# Substitutions in a minibinder designed against FliW

The target was flagellar assembly factor FliW from Spirochaetaceae.

Target sequence: MTDVTIESKPYGTVTVQEKQLIHFPAGLFGFERFRRYALLDAVHKPFLWLQSLEDRELAFILVNPYLVESRYELDIDPEDLAEIGKPDFDDLLVFAIVTIAREGDDRRATCNLQGPLIVNRRDRLGRQAISLDSRWGLQHSLLGKG

Starting binder sequence: RIKLMVLRGKKKSEAREKLAEVLRFVFENFGGIKELPFKLAVADAREAEDGKTYEARILIEAIKESKEFRELVEKVREVNR

The two are predicted to dock like this:
């Protein structure tokens, strides 16, 4: 088991295991040049951080979409799975990117159910896919109007 | 087209029972079909990231659009209610 030291936005310098390092060959939408990331636990379940290894100030908050929308169904082109090595089912992880916005003194959290991240944890490859299911939008409210 | 669906329960046995009901439906309704228009993979129930619920997962890959694919998806939705 090999540990790697990285610089992270939420925690500063941290040590992670190699299995937490994920390569995104095509990057993320709008951030295509950043391709190497680490998955980090967040303080609050069920969230995680996706920390860029190439820019310590670039990190995304992720959530399991099945925990925030009970009717969620991943619905994607098989080519998106092929691009991450056609993982065995037990090795497939699914995430939605969370956006936190300030509206006056309130904070509102949404997540991108239309552009889910899929990760092959065995081969450590990831990709942002596009949902074929028109029900899922870019700004799905996580806590209603909370 | 690939669809990943989750069967959730507050107890592990509940999620497993939902998965068993879907699999029974598949055997009873599609067991005689020589060339199924979809592929199916399942993952047994495990604790979800919230630490409170359990999830079984079903992956359905459509080989071609078919009534069998739609019927399976609707059955999973029904069981998950």
């Amino acid at each position: 088991m090999t540990d790697v030291t990285i610089e992270s936005k939420p925690y500063g310098t941290v040590t992670v295991q190699e299995k937490q390092l994920i390569h995104f060959p095509a990057g993320l939408f709008g951030f295509e040049r950043f391709r190497r990331y680490a998955l980090l636990d967040a303080v609050h379940k069920p969230f995680l951080w996706l920390q860029s290894l190439e820019d310590r100030e670039l990190a995304f908050i992720l959530v399991n979409p099945y925990l925030v929308e009970s009717r969620y169904e991943l619905d994607i082109d098989p080519e998106d799975l092929a691009e991450i090595g056609k993982p065995d089912f037990d090795d497939l992880l699914v995430f939605a990117i969370v956006t936190i916005a300030r509206e006056g003194d309130d904070r509102r959290a949404t997540c991108n159910l239309q552009g889910p991240l899929i990760v092959n944890r065995r081969d450590r490859l990831g990709r942002q896919a596009i949902s074929l299911d028109s029900r899922w939008g870019l700004q799905h409210s996580l806590l209603g109007k909370g | 087209r690939i669809k990943l669906m989750v069967l959730r329960g507050k107890k592990k046995s509940e999620a497993r029972e939902k998965l068993a009901e879907v699999l029974r439906f598949v055997f009873e309704n599609f067991g005689g079909i020589k060339e199924l228009p979809f592929k199916l993979a399942v993952a047994d129930a495990r604790e979800a990231e919230d630490g409170k619920t359990y999830e079984a997962r079903i992956l359905i890959e459509a080989i071609k659009e078919s009534k069998e694919f739609r019927e399976l998806v609707e059955k999973v939705r029904e069981v998950n209610r």

All structures and binding effects described here were predicted computationally, and none was measured experimentally.

Trial 1. L4V/D50F/R77A was predicted to diminish binding relative to the starting design. Binder Leu4 had packed against target Tyr66, Leu74, Phe89 and Leu92, while binder Asp50 touched target Leu67 and binder Arg77 formed a salt bridge with target Glu73. The variant could not be placed reliably, so thinner packing and a lost charge pair were only possible explanations.

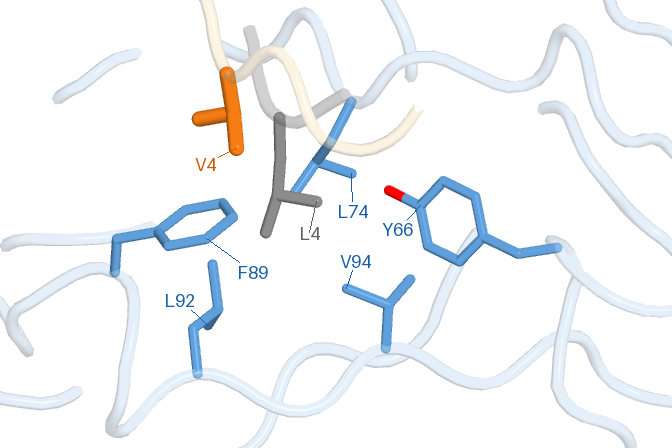
L4V beside target Tyr66, Leu74, Phe89 and Leu92, with the old side chain gray, the new one orange and target residues blue. Dashes in these pictures mark polar contacts in a single prediction; the description keeps to bonds found in a majority of the models.

Trial 2. R8L/E49Y was expected to hurt. Binder Arg8 had donated a hydrogen bond to the backbone of target Tyr66, which a leucine side chain cannot do, and binder Glu49 had bonded to target Asn64. The new binding geometry was uncertain.

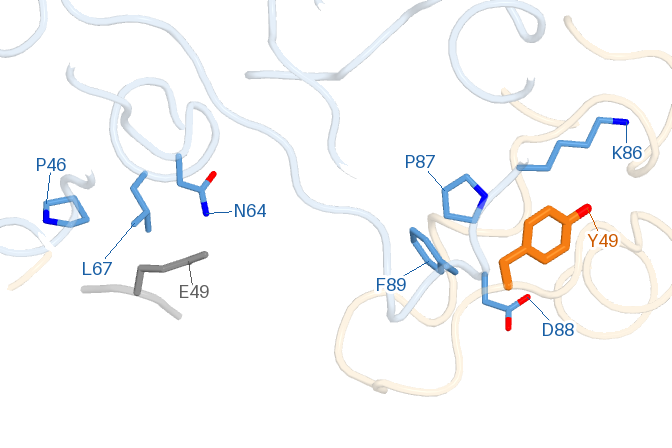
E49Y, overlaid on the earlier pose, near target Pro46, Asn64 and Leu67.

Trial 3. For K3L/L4E, the predicted effect was negative. Binder Lys3 had formed salt bridges with target Glu73 and Asp75. No dependable pose emerged, but removing that charge and putting a carboxylate into the hydrophobic site of binder Leu4 were both plausible costs.

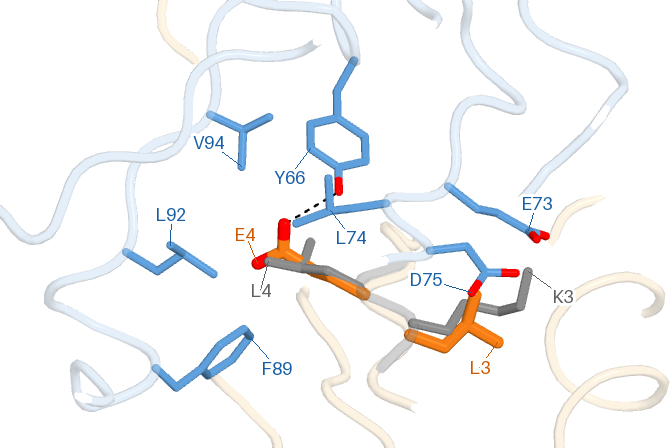
K3L/L4E with target Tyr66, Glu73, Leu74 and Asp75.

Trial 4. R1E/E55F/E61F was predicted to diminish binding. Reversing the charge of binder Arg1 may have turned its salt bridge with target Asp75 into repulsion. Binder Glu55 and Glu61 had only grazed the target, and the model was too uncertain to locate their replacements.

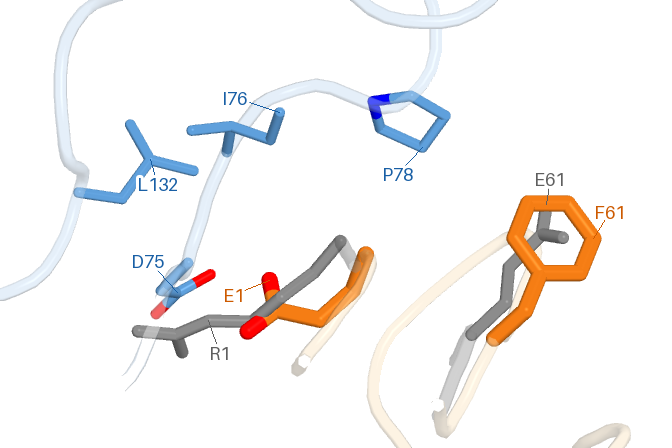
R1E/E61F with target Asp75, Ile76, Pro78 and Leu132.

Trial 5. L4M/A41Y was predicted to boost binding and became the running best. Binder Met4 kept the backbone hydrogen bonds and most of the packing of leucine, losing target Leu92. Binder Tyr41 rested against target Phe89, which alanine had scarcely reached. Better coverage of this aromatic ring was a likely benefit, although neither substitution was tested alone.

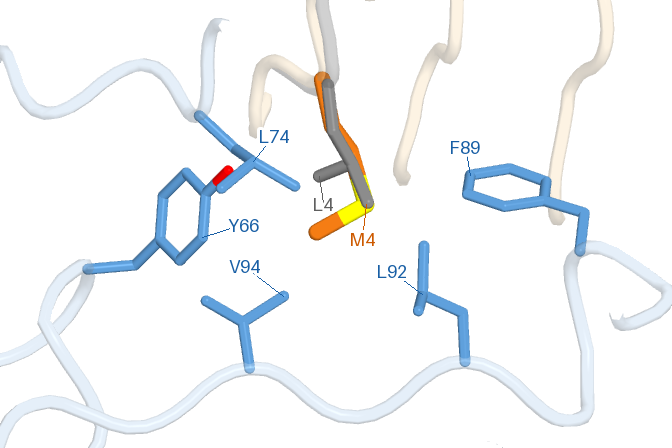
L4M among target Tyr66, Leu74, Phe89, Leu92 and Val94.

Trial 6. A43K/E49K/R77V was expected to hurt considerably. Binder Ala43 had lain against target Phe89, where lysine may have been too bulky. The other substitutions removed the binder's partners for target Asn64 and Glu73. Without a trustworthy pose, the cause remained open.

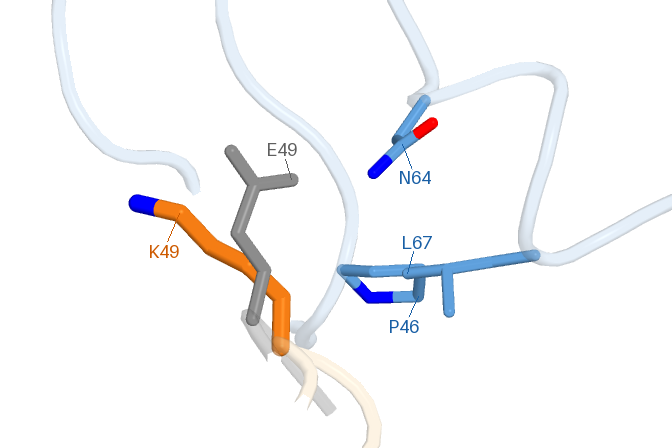
E49K near target Pro46, Asn64 and Leu67.

Trial 7. The predicted effect of E55Y/L59I/F69Y was positive, and all three were carried forward. Where binder Glu55 had made little contact, Tyr55 packed against target Tyr66 and Leu67 and hydrogen-bonded to the Tyr66 backbone. A ring bearing a hydroxyl seemed suited to this mix of nonpolar surface and exposed backbone. Binder Ile59 stayed on target Phe89, and binder Tyr69 made no lasting contact. Elsewhere, binder Arg8 moved its hydrogen bond to the backbone of target Ser70, binder Arg46 gained one to that of target Asp90, and binder Met4 and Ala43 stopped packing against target Phe89.

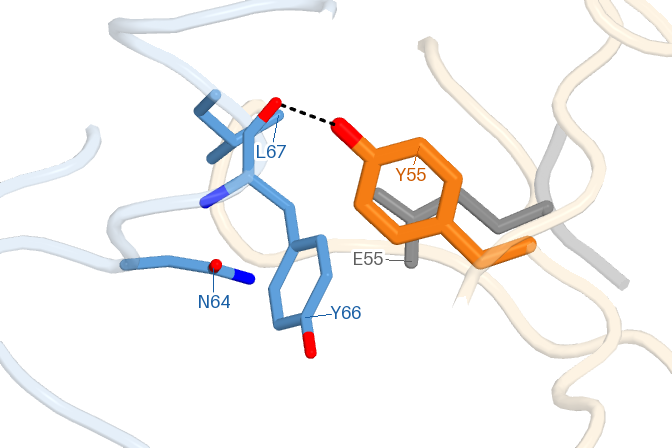
E55Y beside target Asn64, Tyr66 and Leu67.

Trial 8. K64E/R81N was expected to help and entered the running best. Neither binder position contacted the target consistently, before or after, and binder Arg1 lost a hydrogen bond to the backbone of target Leu132. The contacts did not explain the gain.

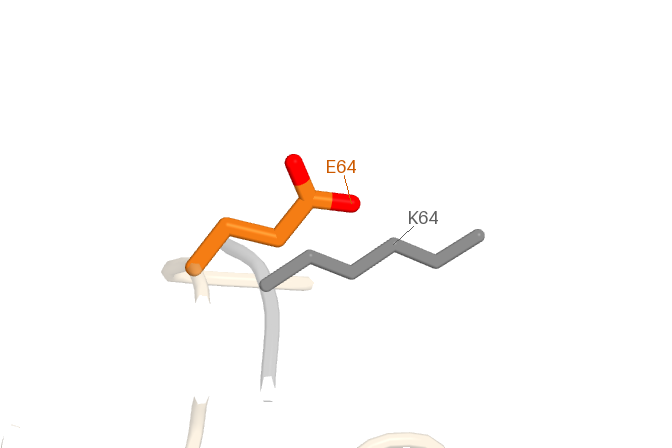
K64E, with no target residue near enough to draw.

Trial 9. V6M/R46M/E49L was predicted to diminish binding sharply. Binder Val6 had packed against target Tyr66, and binder Arg46 and Glu49 had hydrogen-bonded to target Asp90 and Asn64. Nonpolar replacements presumably left the binder loop less well anchored, though the complex could not be modelled with confidence.

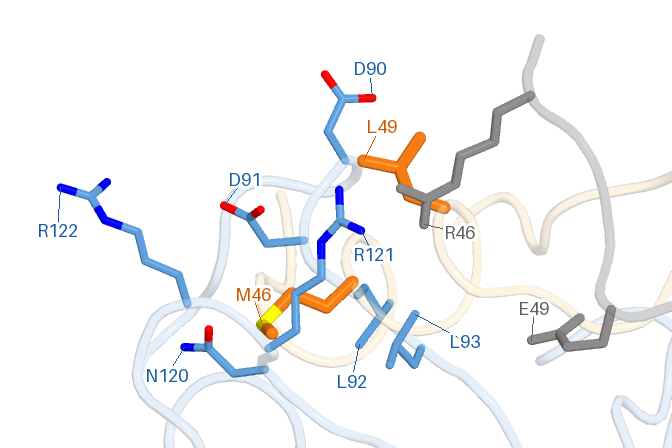
R46M/E49L, overlaid on the earlier pose, with target Asp90, Leu92 and Arg121.

Trial 10. For R46A/D50Y/R57P, the predicted effect was strongly negative. Binder Arg57 had bonded to the backbone of target Phe89 and Leu92, and binder Arg46 to that of target Asp90. Both donors were removed, and proline may also have distorted the binder's third strand. Whether binder Tyr50 still reached target Leu67 was unclear, as the placement was unreliable.

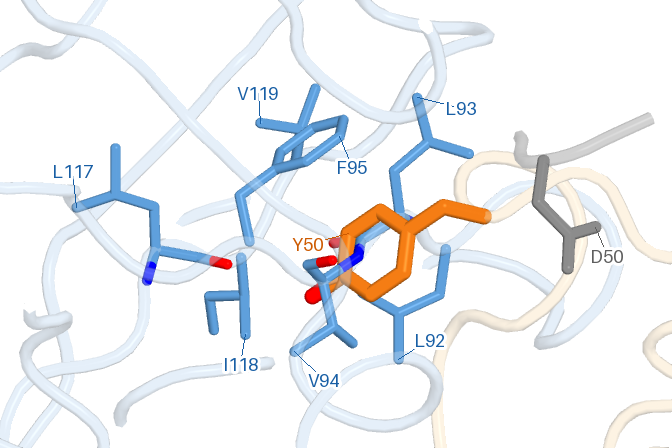
D50Y, overlaid on the earlier pose, with target Leu92, Leu93, Val94 and Phe95.

Trial 11. K3L/Y55E/I59F was expected to hurt. Binder Leu3 touched target Glu73 and Asp75 but could not pair with their charges. Binder Glu55 traded the tyrosine's contacts with target Tyr66 and Leu67 for a hydrogen bond to target Asn64. Binder Phe59 reached target Leu92 as well as Phe89, which apparently did not compensate.

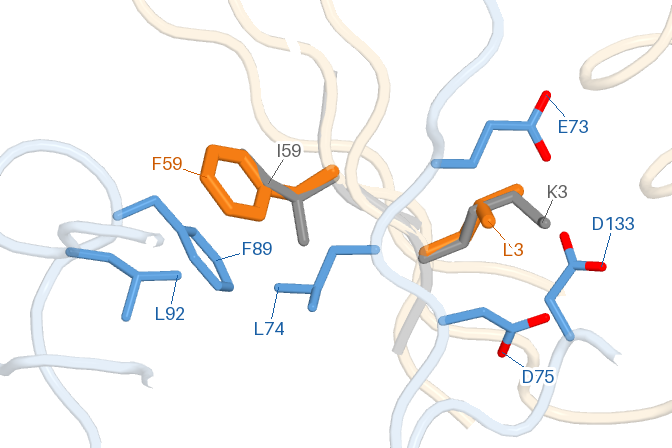
K3L/I59F with target Glu73, Asp75, Phe89 and Leu92.

Trial 12. I2F/E49Q/N80L was predicted to diminish binding greatly. Binder Phe2 kept the isoleucine's contacts and added packing against target Leu74, Ile76, Phe89 and Leu92, while binder Leu80 made no persistent contact. In the binder loop, however, Gln49 lost target Asn64, Arg46 lost its bond to target Asp90, and Ala48 left target Leu67. This loosening may have outweighed the extra packing.

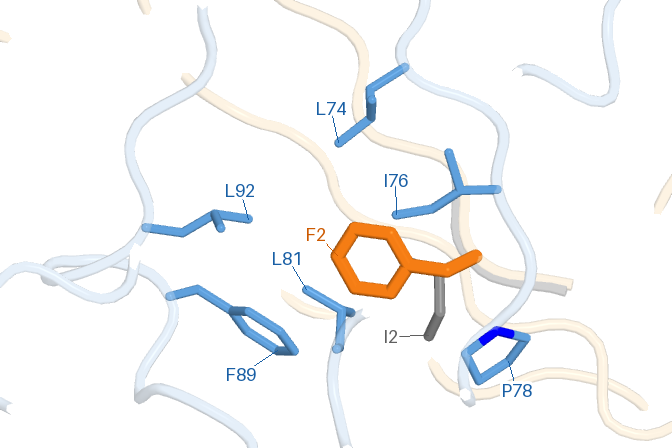
I2F among target Leu74, Ile76, Pro78, Leu81, Phe89 and Leu92.

Trial 13. R46A/A48R/D50E had a negative predicted effect. Binder Glu50 formed a salt bridge with target Lys45, but binder positions 46 and 48 disengaged and the hydrogen bond to target Asn64 disappeared. Target Leu67 lost its packing with binder positions 48, 50, 53 and 55, suggesting that the new charge pair was a poor exchange for covering this leucine.

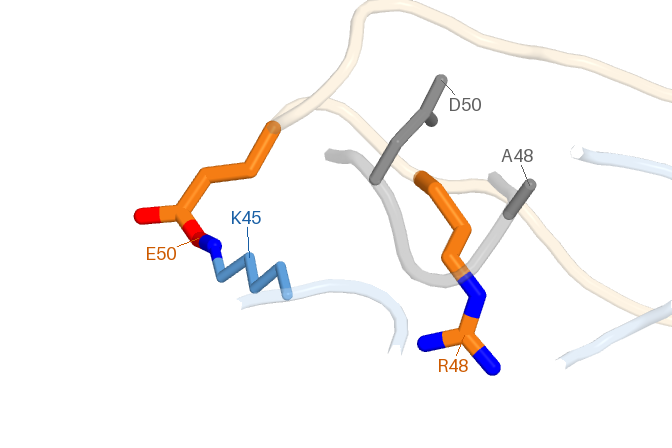
A48R/D50E near target Lys45, with the old binder overlaid on the new pose.

Trial 14. F27E/A43S/V76I was predicted to boost binding substantially and became the running best. Binder Ala43 had only brushed target Asp90, whereas Ser43 hydrogen-bonded to it, as a small hydroxyl side chain readily can. Binder Tyr55 also gained a bond to the backbone of target Leu67. Binder positions 27 and 76 had no stable target contacts, so serine offered the most direct explanation, although indirect contributions could not be excluded.

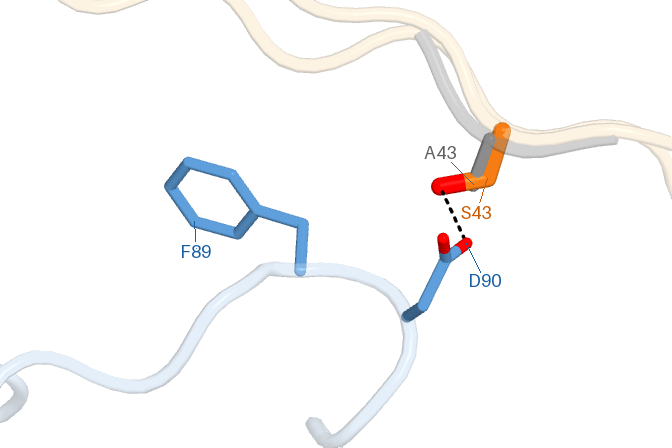
A43S beside target Phe89 and Asp90.

Trial 15. Y41R/D50E was expected to hurt badly. Binder Arg41 and Glu50 still met target Phe89 and Leu67, respectively. However, binder Ser43 and Arg46 lost their hydrogen bonds to target Asp90, and binder Ala48 came off target Leu67. The cost may therefore have arisen at neighbouring positions.

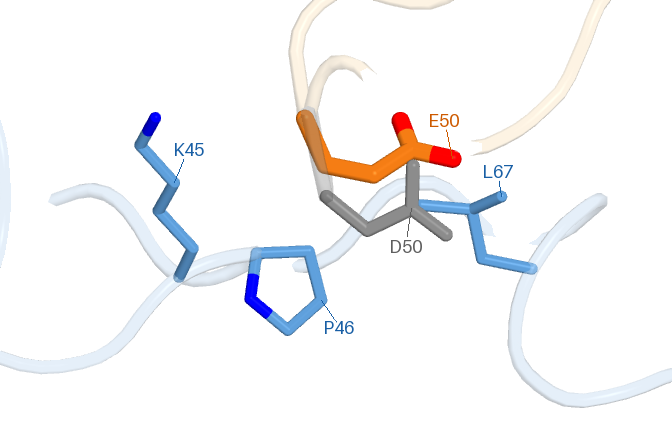
D50E with target Lys45, Pro46 and Leu67.

Trial 16. The predicted effect of A48W/R77H was markedly negative. Binder Trp48 reached target Tyr66 in addition to Leu67, but binder Thr53 lost its contact with that leucine, perhaps through crowding. Binder His77 offered target Glu73 a hydrogen bond in place of a salt bridge, and the bond from binder Ser43 to target Asp90 was lost.

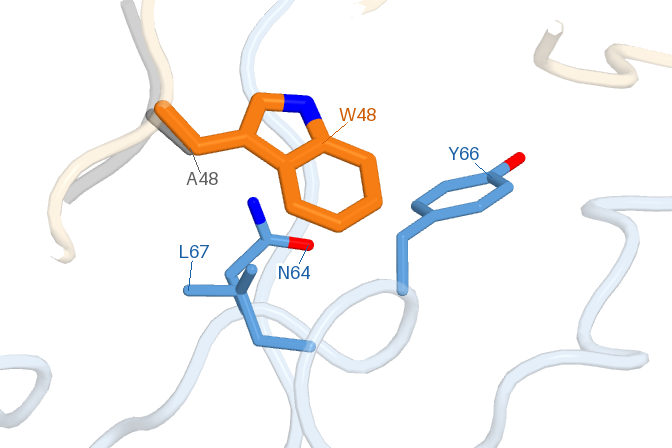
A48W beside target Asn64, Tyr66 and Leu67.

Trial 17. I2T/E49D/R57E was predicted to diminish binding severely. Binder Thr2 kept its backbone pairing with target Ile76 but lost target Pro78, and the shorter binder Asp49 no longer reached target Asn64. Binder Glu57 could not donate the arginine's hydrogen bonds to the target backbone. The bonds to target Asp90 also disappeared, leaving several possible causes.

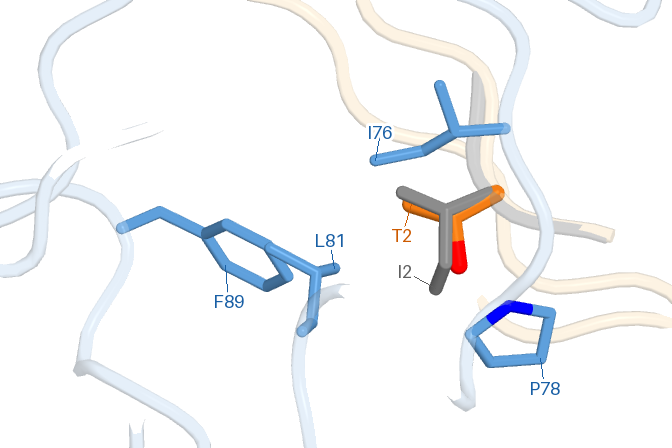
I2T with target Ile76, Pro78, Leu81 and Phe89.

Trial 18. I2Y/K3H was expected to hurt. Binder Tyr2 added packing against target Leu92. Binder His3 touched target Glu73 and Asp75 and hydrogen-bonded to the former, but formed no salt bridges. Either the lost charge or a poorer fit of the ring at position 2 could have been responsible.

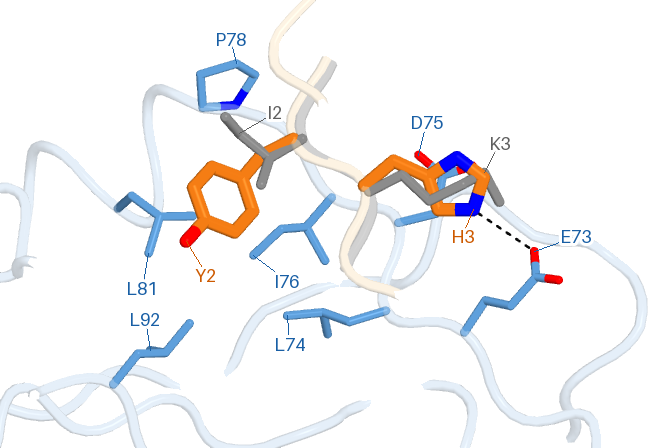
I2Y/K3H with target Glu73, Asp75, Pro78, Leu81 and Leu92.

Trial 19. K3L/M4L left predicted binding essentially unchanged and was not retained. Binder Leu3 gave up the salt bridges but also removed a positive charge near target Arg135, possibly an offsetting benefit. Binder Leu4 kept its backbone hydrogen bonds and packing against target Leu74, though it no longer packed against target Tyr66. Unless their effects cancelled, neither lysine nor methionine was essential here.

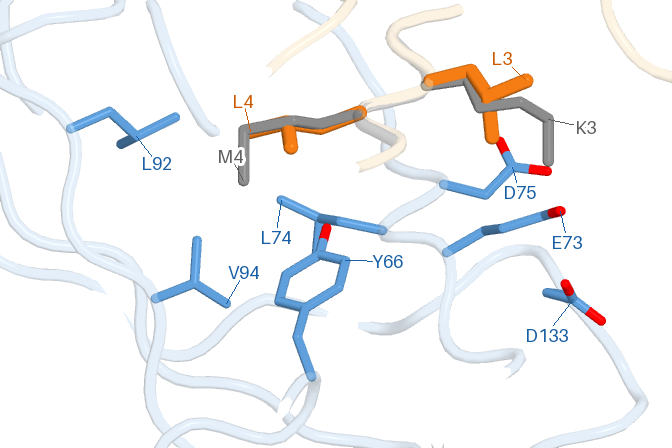
K3L/M4L with target Tyr66, Glu73, Leu74 and Asp75.

The best design overall came from trial 14 and carried L4M/F27E/A41Y/A43S/E55Y/L59I/K64E/F69Y/V76I/R81N. It was predicted to bind far better than the starting design, with a confidently modelled interface.

Final binder sequence: RIKMMVLRGKKKSEAREKLAEVLRFVEENFGGIKELPFKLYVSDAREAEDGKTYYARIIIEAIEESKEYRELVEKIREVNN

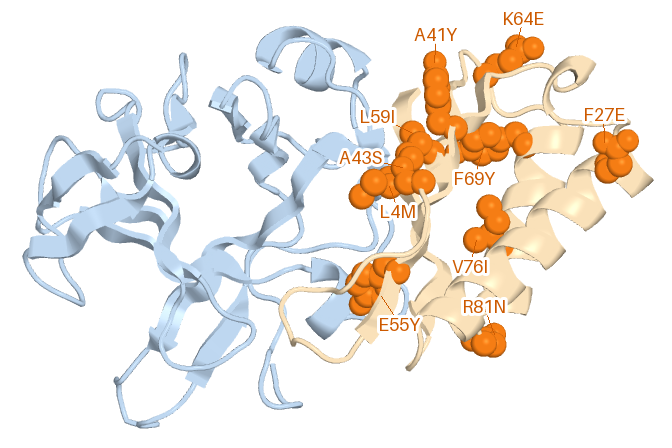
The final complex, with the target pale blue, the binder pale orange and side chains that differ from the start as orange spheres.

For this target, the predictions favored a first binder strand paired with the backbone of target Leu74 and Ile76. On that strand they favored isoleucine at position 2 against target Pro78 and Leu81, and methionine or leucine at position 4 against target Leu74. Binder Arg1 and Arg77 complemented target Asp75 and Glu73, while the charge at binder position 3 appeared more dispensable. Tyrosines at binder positions 41 and 55 covered target Phe89 and the Tyr66/Leu67 patch, respectively. Hydrogen bonds completed the interface: binder Ser43 and Arg46 to target Asp90, binder Glu49 to target Asn64, and binder Arg57 to the backbone of target Phe89 and Leu92.

The predictions disfavored variants that put acidic residues at binder positions 1, 4 or 57, replaced binder Ile2 or Arg77, or altered the binder loop at positions 46 and 48 to 50. Because substitutions were always combined, these preferences remained inferences. Added bulk did not pay when the hydrogen bonds to target Asp90 or the packing around target Leu67 suffered with it.